The surface that this nanobody covered on chorismate mutase from Methanomicrobia was made of helices and an adjoining loop. Its helical part was rich in acidic side chains, with a leucine and an arginine toward one end, while the loop offered small nonpolar residues and exposed backbone. Every structure described here was computed, and every judgment of binding came from a prediction for the modelled interface, with nothing measured.

The target sequence, possibly a single domain of the enzyme, was: MDLSAVREEIRKIDLKIAELIKARTDLAIHVYKAKKEQNFAIVDNKQVEDVLRRAEEFAIANGLNSDAMKRIFEILIEMNTDEQERFLREGIE

The starting nanobody, a VHH of 115 residues, was: QVQLQESGGGLVQAGGSLRLSCAVSGIDFSRSSLYWYRQAPGKQRELVAIIDRFRDIYYADSAKGRFTISRDNTKNTVYLQMDNLKPEDTAVYYCNAVRLGLGYWGQGTQVTVSS

In silico complex, binder last:
Amino acid sequence: MDLSAVREEIRKIDLKIAELIKARTDLAIHVYKAKKEQNFAIVDNKQVEDVLRRAEEFAIANGLNSDAMKRIFEILIEMNTDEQERFLREGIE
Amino acid sequence: QVQLQESGGGLVQAGGSLRLSCAVSGIDFSRSSLYWYRQAPGKQRELVAIIDRFRDIYYADSAKGRFTISRDNTKNTVYLQMDNLKPEDTAVYYCNAVRLGLGYWGQGTQVTVSS
């Protein structure tokens, strides 16, 4: 497989990743509304720790760098938290 | 190890003012969102104010116009200036620092507003 063909495959994978990040981030409004109805704090450490643990376990099981995987999911979680803070400021109900 | 230490609470007459401070260590403060919550006896903990890492601010309705949140990234400290205090503001006030989705809590400082 030549370099050009490999780069085309990577481009296709990158688009899928971006679409999934968008889909994941779009759920922030639903998380925000559910937490507001249940009077939960914006931050749920048990849920975050569980997400990061699963990400690390997946990386280990599949021969990926587990610290790198954790850092990726930390950024994804931060994106979601940022959206929920924005919804509060904007008065989203 | 992340540590948060609130200070500045106490007893004050209605109409008075207090300034709460929360010193934070063991976390990248400049990249954290800082929250103030309060909990009155027999009530659920409620959000009072947020200042995020971009200095964008949120106030709960009960705090608007009377409370001011601010941060000093050189001192790793978040503040809550509380003016025109009312007996209804009596509560334990907690600071909460959030970094990468994880939150860390102080032990709280008591604010008591007498009529």

Residues are numbered sequentially along each chain, without an antibody numbering scheme. In the starting model, Ser33 and Tyr35 of the binder's CDR1 hydrogen bonded to the target's Glu85, and Tyr35 also lay against target Ile42. In CDR2, Arg53 formed salt bridges with target Glu78 and Asp82, Asp52 paired with target Arg89, and Tyr58 rested on target Leu88 and Arg89. CDR3 reached from the target's Glu74 and Glu78 across to its Val43, Asn45 and Val48. Each variant was made from the best design so far and compared with it.

The first variant had glutamine in place of Ile57, in CDR2, and predicted binding was essentially unchanged. The isoleucine had only grazed the target's Arg89, and the glutamine did the same. A salt bridge appeared elsewhere, between binder Arg31 and target Glu78, without any net benefit. With so little of position 57 facing the target, a change in polarity apparently mattered little, and the starting design stayed in place.

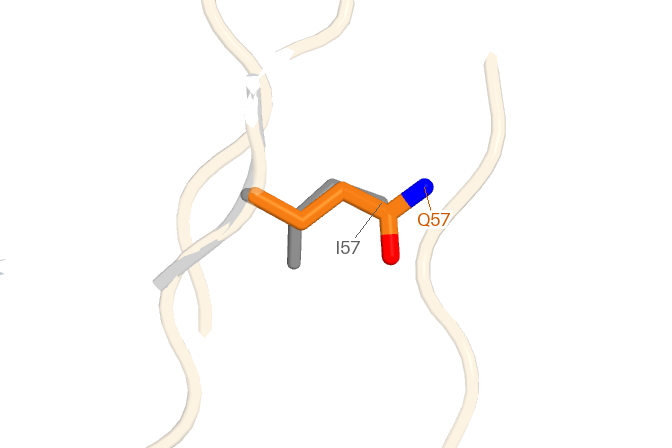
Glutamine in place of binder Ile57, with the old side chain in gray and the new one in orange; target residues, blue in the close-ups, are too distant to be drawn here. Here and below, any dashes link polar atoms that lie close in one sampled model; the text follows the consensus of the predictions, so the two can differ.

Tyrosine in place of Ser33, in CDR1, brought a large predicted loss. The serine had hydrogen bonded to the target's Glu85, whereas the tyrosine variant could not be placed on the target with confidence, so its contacts were unknown. Tyrosine also has a hydroxyl, but carries it at the far end of a bulky ring, which probably could not fit where the serine had. The serine stayed.

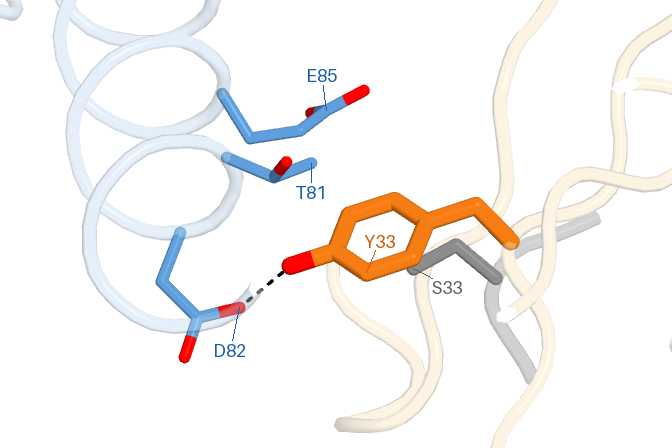
Tyrosine in place of binder Ser33, shown with target Thr81, Asp82 and Glu85.

With lysine in place of Arg53 in CDR2 and histidine in place of Val98 in CDR3, predicted affinity fell. The lysine kept the salt bridges to target Glu78 and Asp82 but lacked the arginine's packing against Glu78. The histidine lay on target Thr81, whereas the valine had lain on Val43. Elsewhere, binder Asp56 gained a salt bridge to target Arg89, and binder Arg99 lost its own to Glu78. Looser contact around Glu78 may have contributed, but the loss could not be assigned to either substitution alone, and neither was kept.

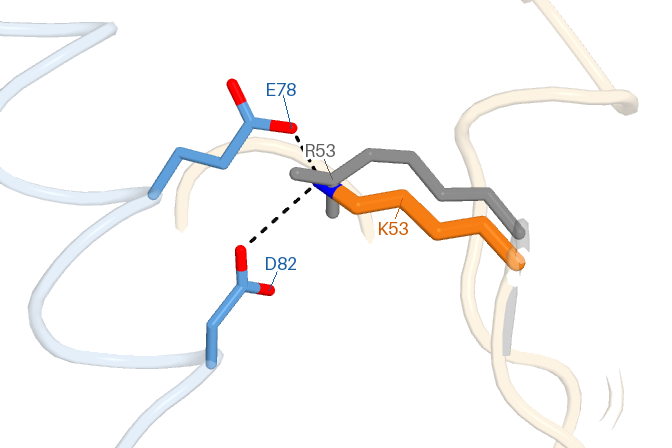
Lysine in place of binder Arg53, shown with target Glu78 and Asp82.

Predicted binding was far weaker with threonine in place of Ser33. Where the serine had bonded to target Glu85, there was again no reliable model of the complex to inspect. Threonine keeps the hydroxyl and adds only a methyl group, so this result and the tyrosine result together suggested a tightly confined position with no room for anything larger than serine. The substitution was discarded.

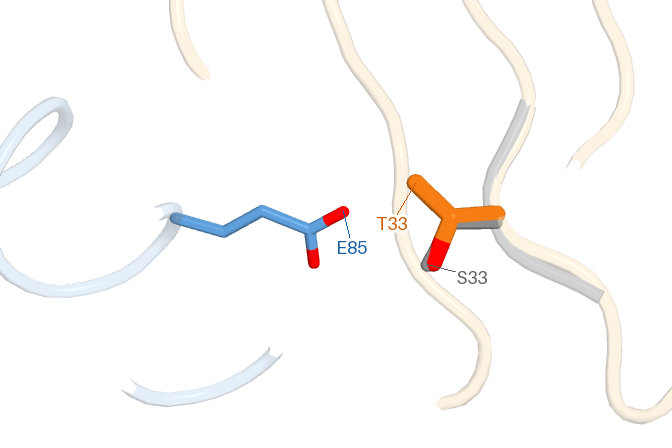
Threonine in place of binder Ser33, shown with target Glu85.

Asparagine in place of Gly103, in CDR3, gave a predicted gain. The glycine had made a backbone hydrogen bond with the target's Asn45, and the asparagine preserved it while adding a side chain that packed against target Val43. Binder Val98 came away from Val43, and the framework residue Gln44 settled against target Ala41. The new side chain plausibly covered the target's loop more closely without disturbing the backbone bond. This variant became the best design so far.

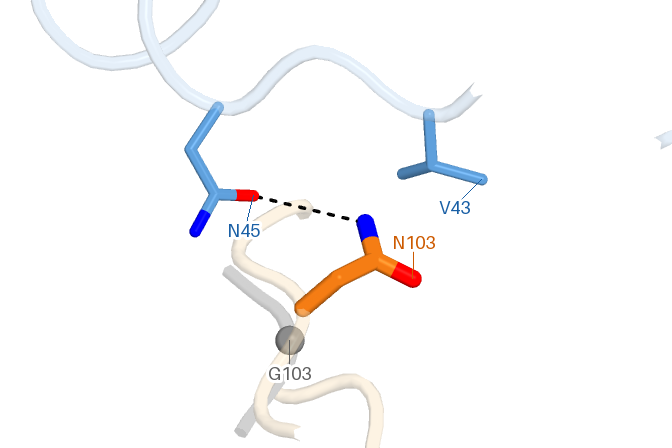
Asparagine in place of binder Gly103, shown with target Val43 and Asn45.

Valine in place of Ile57 left predicted affinity about where it was. Like the isoleucine, the valine made only glancing contact with target Arg89. A smaller nonpolar residue had now proved as neutral as a polar one, consistent with a position at the margin of the interface. The isoleucine was retained.

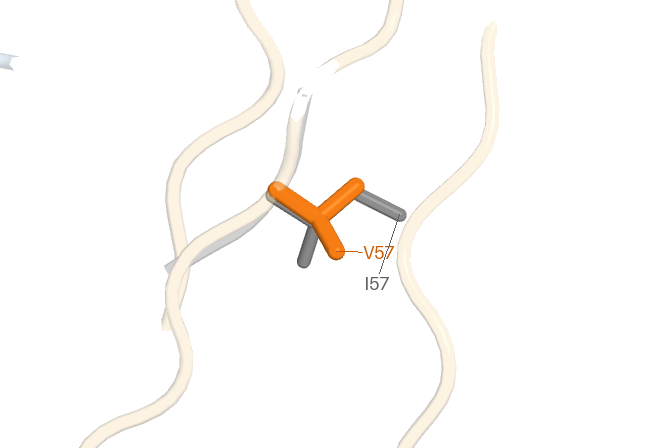
Valine in place of binder Ile57, with no target residue near enough to be drawn.

A variant with arginine in place of Leu102, in CDR3, showed weaker predicted binding. The leucine had packed against the target's Asn45 and Val48. The arginine exchanged that packing for salt bridges with target Glu49 and Glu74, and came close to the like charge of target Lys70. Elsewhere, binder Tyr35 and Val98 regained contact with target Ile42 and Val43, respectively, while Gln44 left Ala41. Salt bridges near solvent often yield little once the charges have shed their water, and these probably failed to repay the lost packing and the repulsion. The leucine stayed.

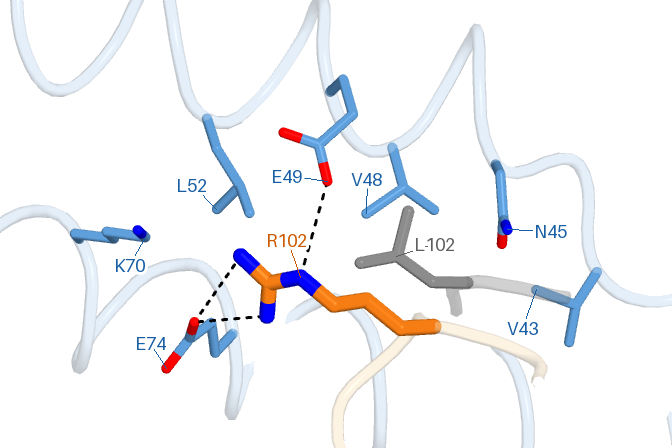
Arginine in place of binder Leu102, shown with target Val43, Asn45, Val48, Glu49, Leu52, Lys70 and Glu74.

Threonine in place of Val98 resulted in a predicted loss. In the best design so far, the valine just brushed target Thr81, and the threonine held no consistent contact with the target at all. The two side chains are similar in shape, so the likely cost lay in putting a hydroxyl, with no evident partner, where a methyl group had been. The variant was set aside.

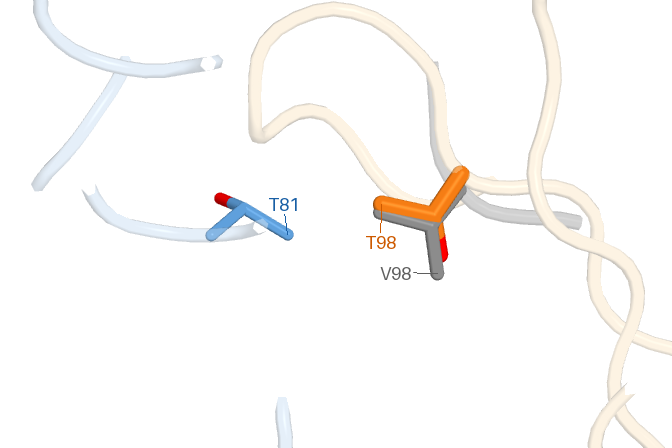
Threonine in place of binder Val98, shown with target Thr81.

Predicted affinity fell sharply with asparagine in place of Arg53. The arginine had lain along target Glu78 and formed salt bridges with both it and Asp82, but the asparagine made no lasting contact with the target. The hydrogen bond from binder Gln44 to target Asn39 also disappeared. A short, neutral side chain presumably could neither reach these carboxylates nor offset their charge, and the arginine was kept.

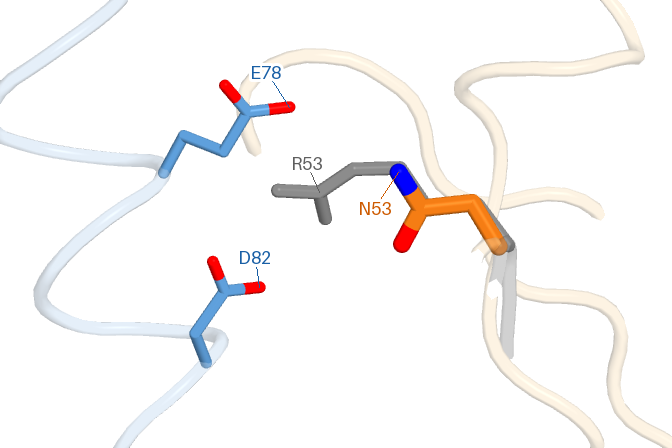
Asparagine in place of binder Arg53, shown with target Glu78 and Asp82.

Phenylalanine in place of Tyr35, in CDR1, made predicted binding much weaker. The tyrosine had hydrogen bonded to target Glu85, and with phenylalanine the position of the nanobody on the target became uncertain. Since the substitution removed only the hydroxyl, that bond was probably central to the interface, as a carboxylate covered by a binder needs donors to replace the water it loses. The tyrosine remained.

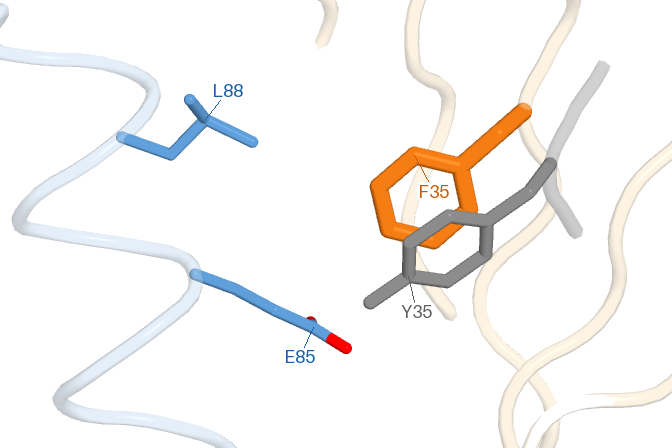
Phenylalanine in place of binder Tyr35, shown with target Glu85 and Leu88.

A large predicted loss came with arginine in place of Tyr58, in CDR2. The tyrosine ring had rested on target Leu88 and Arg89. The arginine still lay against Arg89, but met Leu88 through a hydrogen bond to its backbone. Binder Tyr35 and Leu47 gained packing on Leu88, and binder Gly101 made a backbone hydrogen bond with target Thr81, while Gln44 lost its contact with Ala41. These additions evidently did not compensate, perhaps because a flat ring suited the leucine and arginine surface better than another positive charge did. The substitution was not carried forward.

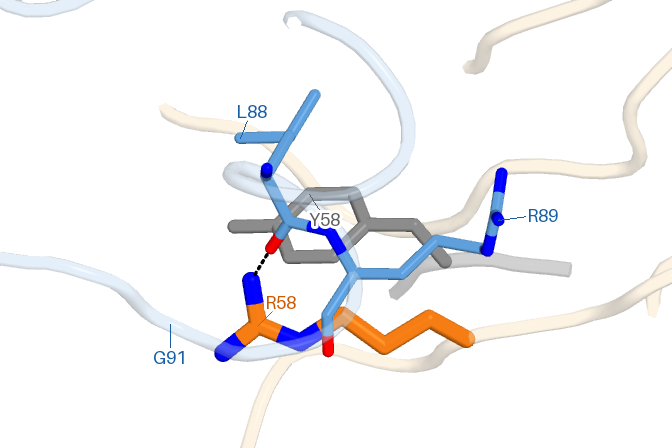
Arginine in place of binder Tyr58, shown with target Leu88, Arg89 and Gly91.

With leucine in place of Ile50 and glycine in place of Asp56, both in CDR2, predicted affinity rose. The isoleucine had only skimmed target Leu88, whereas the leucine packed against Glu85. The aspartate had packed on target Arg89, which the glycine scarcely reached. Binder Tyr35 also gained packing on Glu85, and framework Leu47 on Leu88. A closer fit around Glu85 and Leu88 was a plausible cause, although no variant separated the two substitutions. Both were carried forward in the new best design so far.

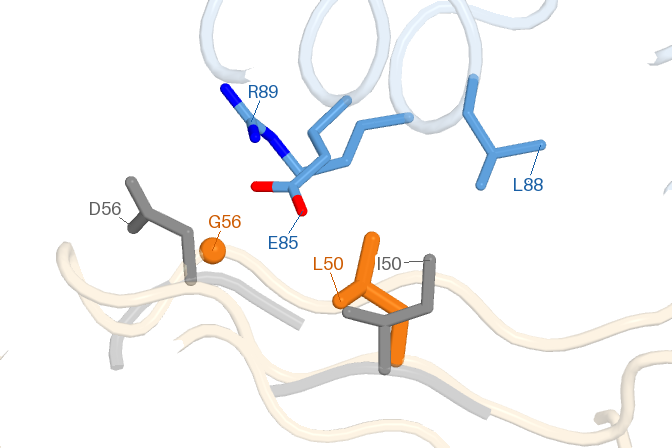
Leucine in place of binder Ile50 and glycine in place of Asp56, shown with target Glu85, Leu88 and Arg89.

Isoleucine in place of Val98 made no appreciable difference to predicted binding. It touched target Thr81 as lightly as the valine had. The added carbon kept the side chain nonpolar but apparently gave it no useful extra reach, so the valine was left in place.

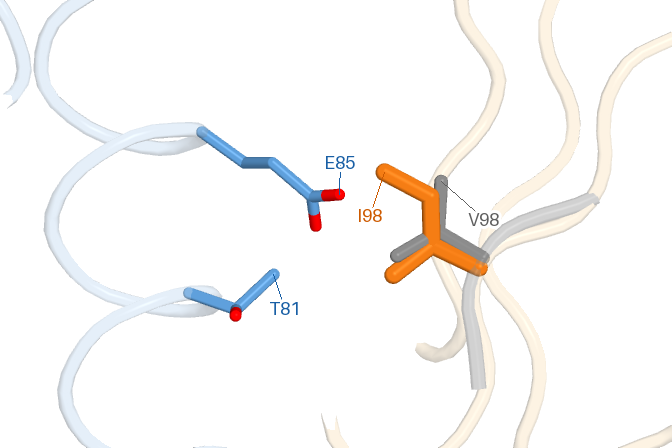
Isoleucine in place of binder Val98, shown with target Thr81 and Glu85.

When phenylalanine stood in place of Arg53, predicted affinity dropped steeply. The ring packed against target Asp82, but the arginine's salt bridges to Glu78 and Asp82 were gone, along with its packing on Glu78. Binder Tyr35 also lost its packing on Glu85. Together with the asparagine result, this suggested that the acidic pair needed a positive charge, for which bulk was no substitute. The variant was dropped.

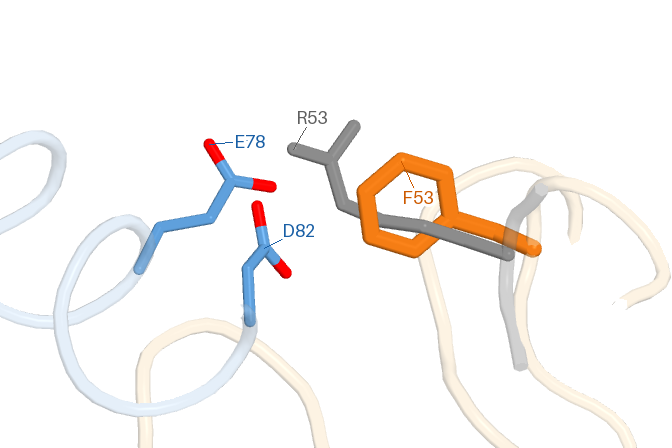
Phenylalanine in place of binder Arg53, shown with target Glu78 and Asp82.

Predicted binding was stronger with methionine in place of Val98. The methionine packed against target Thr81, which the valine had hardly met, although binder Tyr35 gave up its packing on Glu85. A long, flexible, nonpolar side chain could probably span a gap that the branched valine, threonine and isoleucine could not. Histidine had also reached Thr81, but it was more polar and had been tested only alongside lysine at position 53. The methionine joined the best design so far.

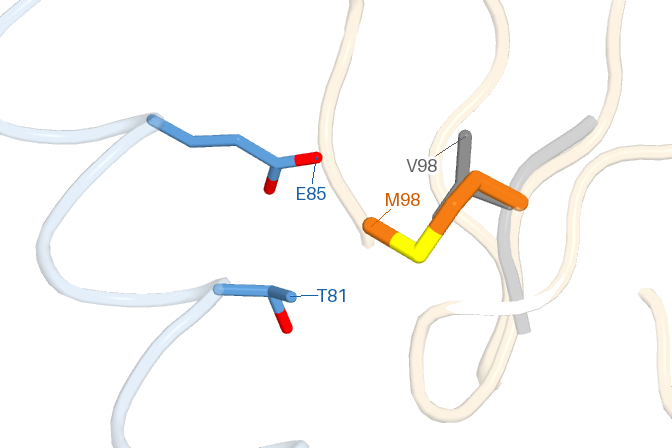
Methionine in place of binder Val98, shown with target Thr81 and Glu85.

Threonine in place of Asn103 led to a predicted loss. Both residues packed on target Val43 and made the backbone hydrogen bond with Asn45, so the contacts did not explain the difference. The asparagine was retained.

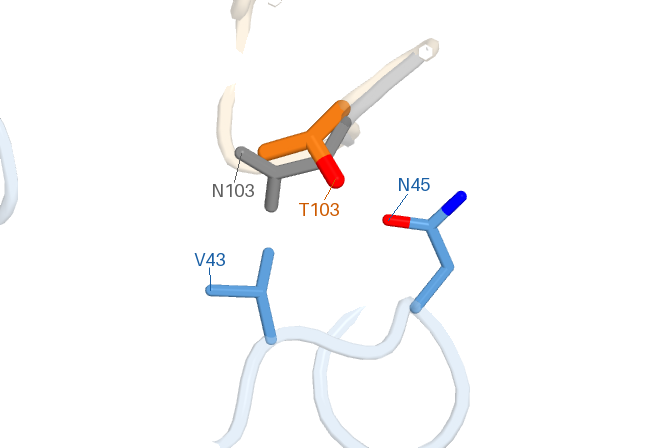
Threonine in place of binder Asn103, shown with target Val43 and Asn45.

The best design overall carried leucine in place of Ile50, glycine in place of Asp56, methionine in place of Val98 and asparagine in place of Gly103. Its predicted binding was far stronger than that of the starting nanobody, and its interface was modelled with confidence.

Its sequence was: QVQLQESGGGLVQAGGSLRLSCAVSGIDFSRSSLYWYRQAPGKQRELVALIDRFRGIYYADSAKGRFTISRDNTKNTVYLQMDNLKPEDTAVYYCNAMRLGLNYWGQGTQVTVSS

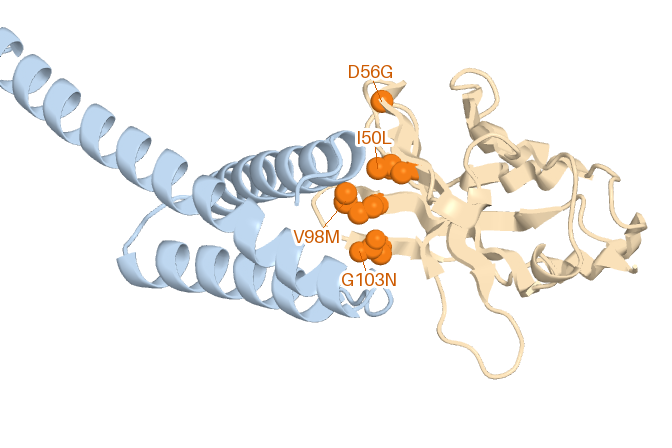
The whole final complex, with the target in pale blue, the binder in pale orange and the side chains that differ from the start as orange spheres.

Along the target's acidic helical face, the predictions favored keeping the binder's polar anchors intact. Target Glu85 called for hydrogen bonds from a small serine at binder position 33 and a tyrosine at position 35. Target Glu78 and Asp82 called for a long, positive side chain at position 53, where arginine was never bettered. In the final model, binder Arg31 also paired with Glu78, and Asp52 paired with Arg89 despite lying near Glu85, though neither binder position was varied.

Around those anchors, the predictions favored close packing: tyrosine at binder position 58 over target Leu88 and Arg89, methionine at 98 against Thr81, leucine at 102 on Asn45 and Val48, and asparagine at 103 on Val43, with its backbone bond to Asn45. Leucine at 50 and glycine at 56 were supported only as a pair, and position 57 tolerated both replacements tried. The framework contributed too, with binder Tyr37, Gln44, Arg45, Leu47 and Trp105 meeting the target's loop at Phe40, Ala41 and Val43. The predictions argued against enlarging Ser33, removing the hydroxyl of Tyr35, neutralizing position 53 or putting threonine at 98 or 103. Acidic as this surface was, they also disfavored trading the packing residues at 58 and 102 for arginine.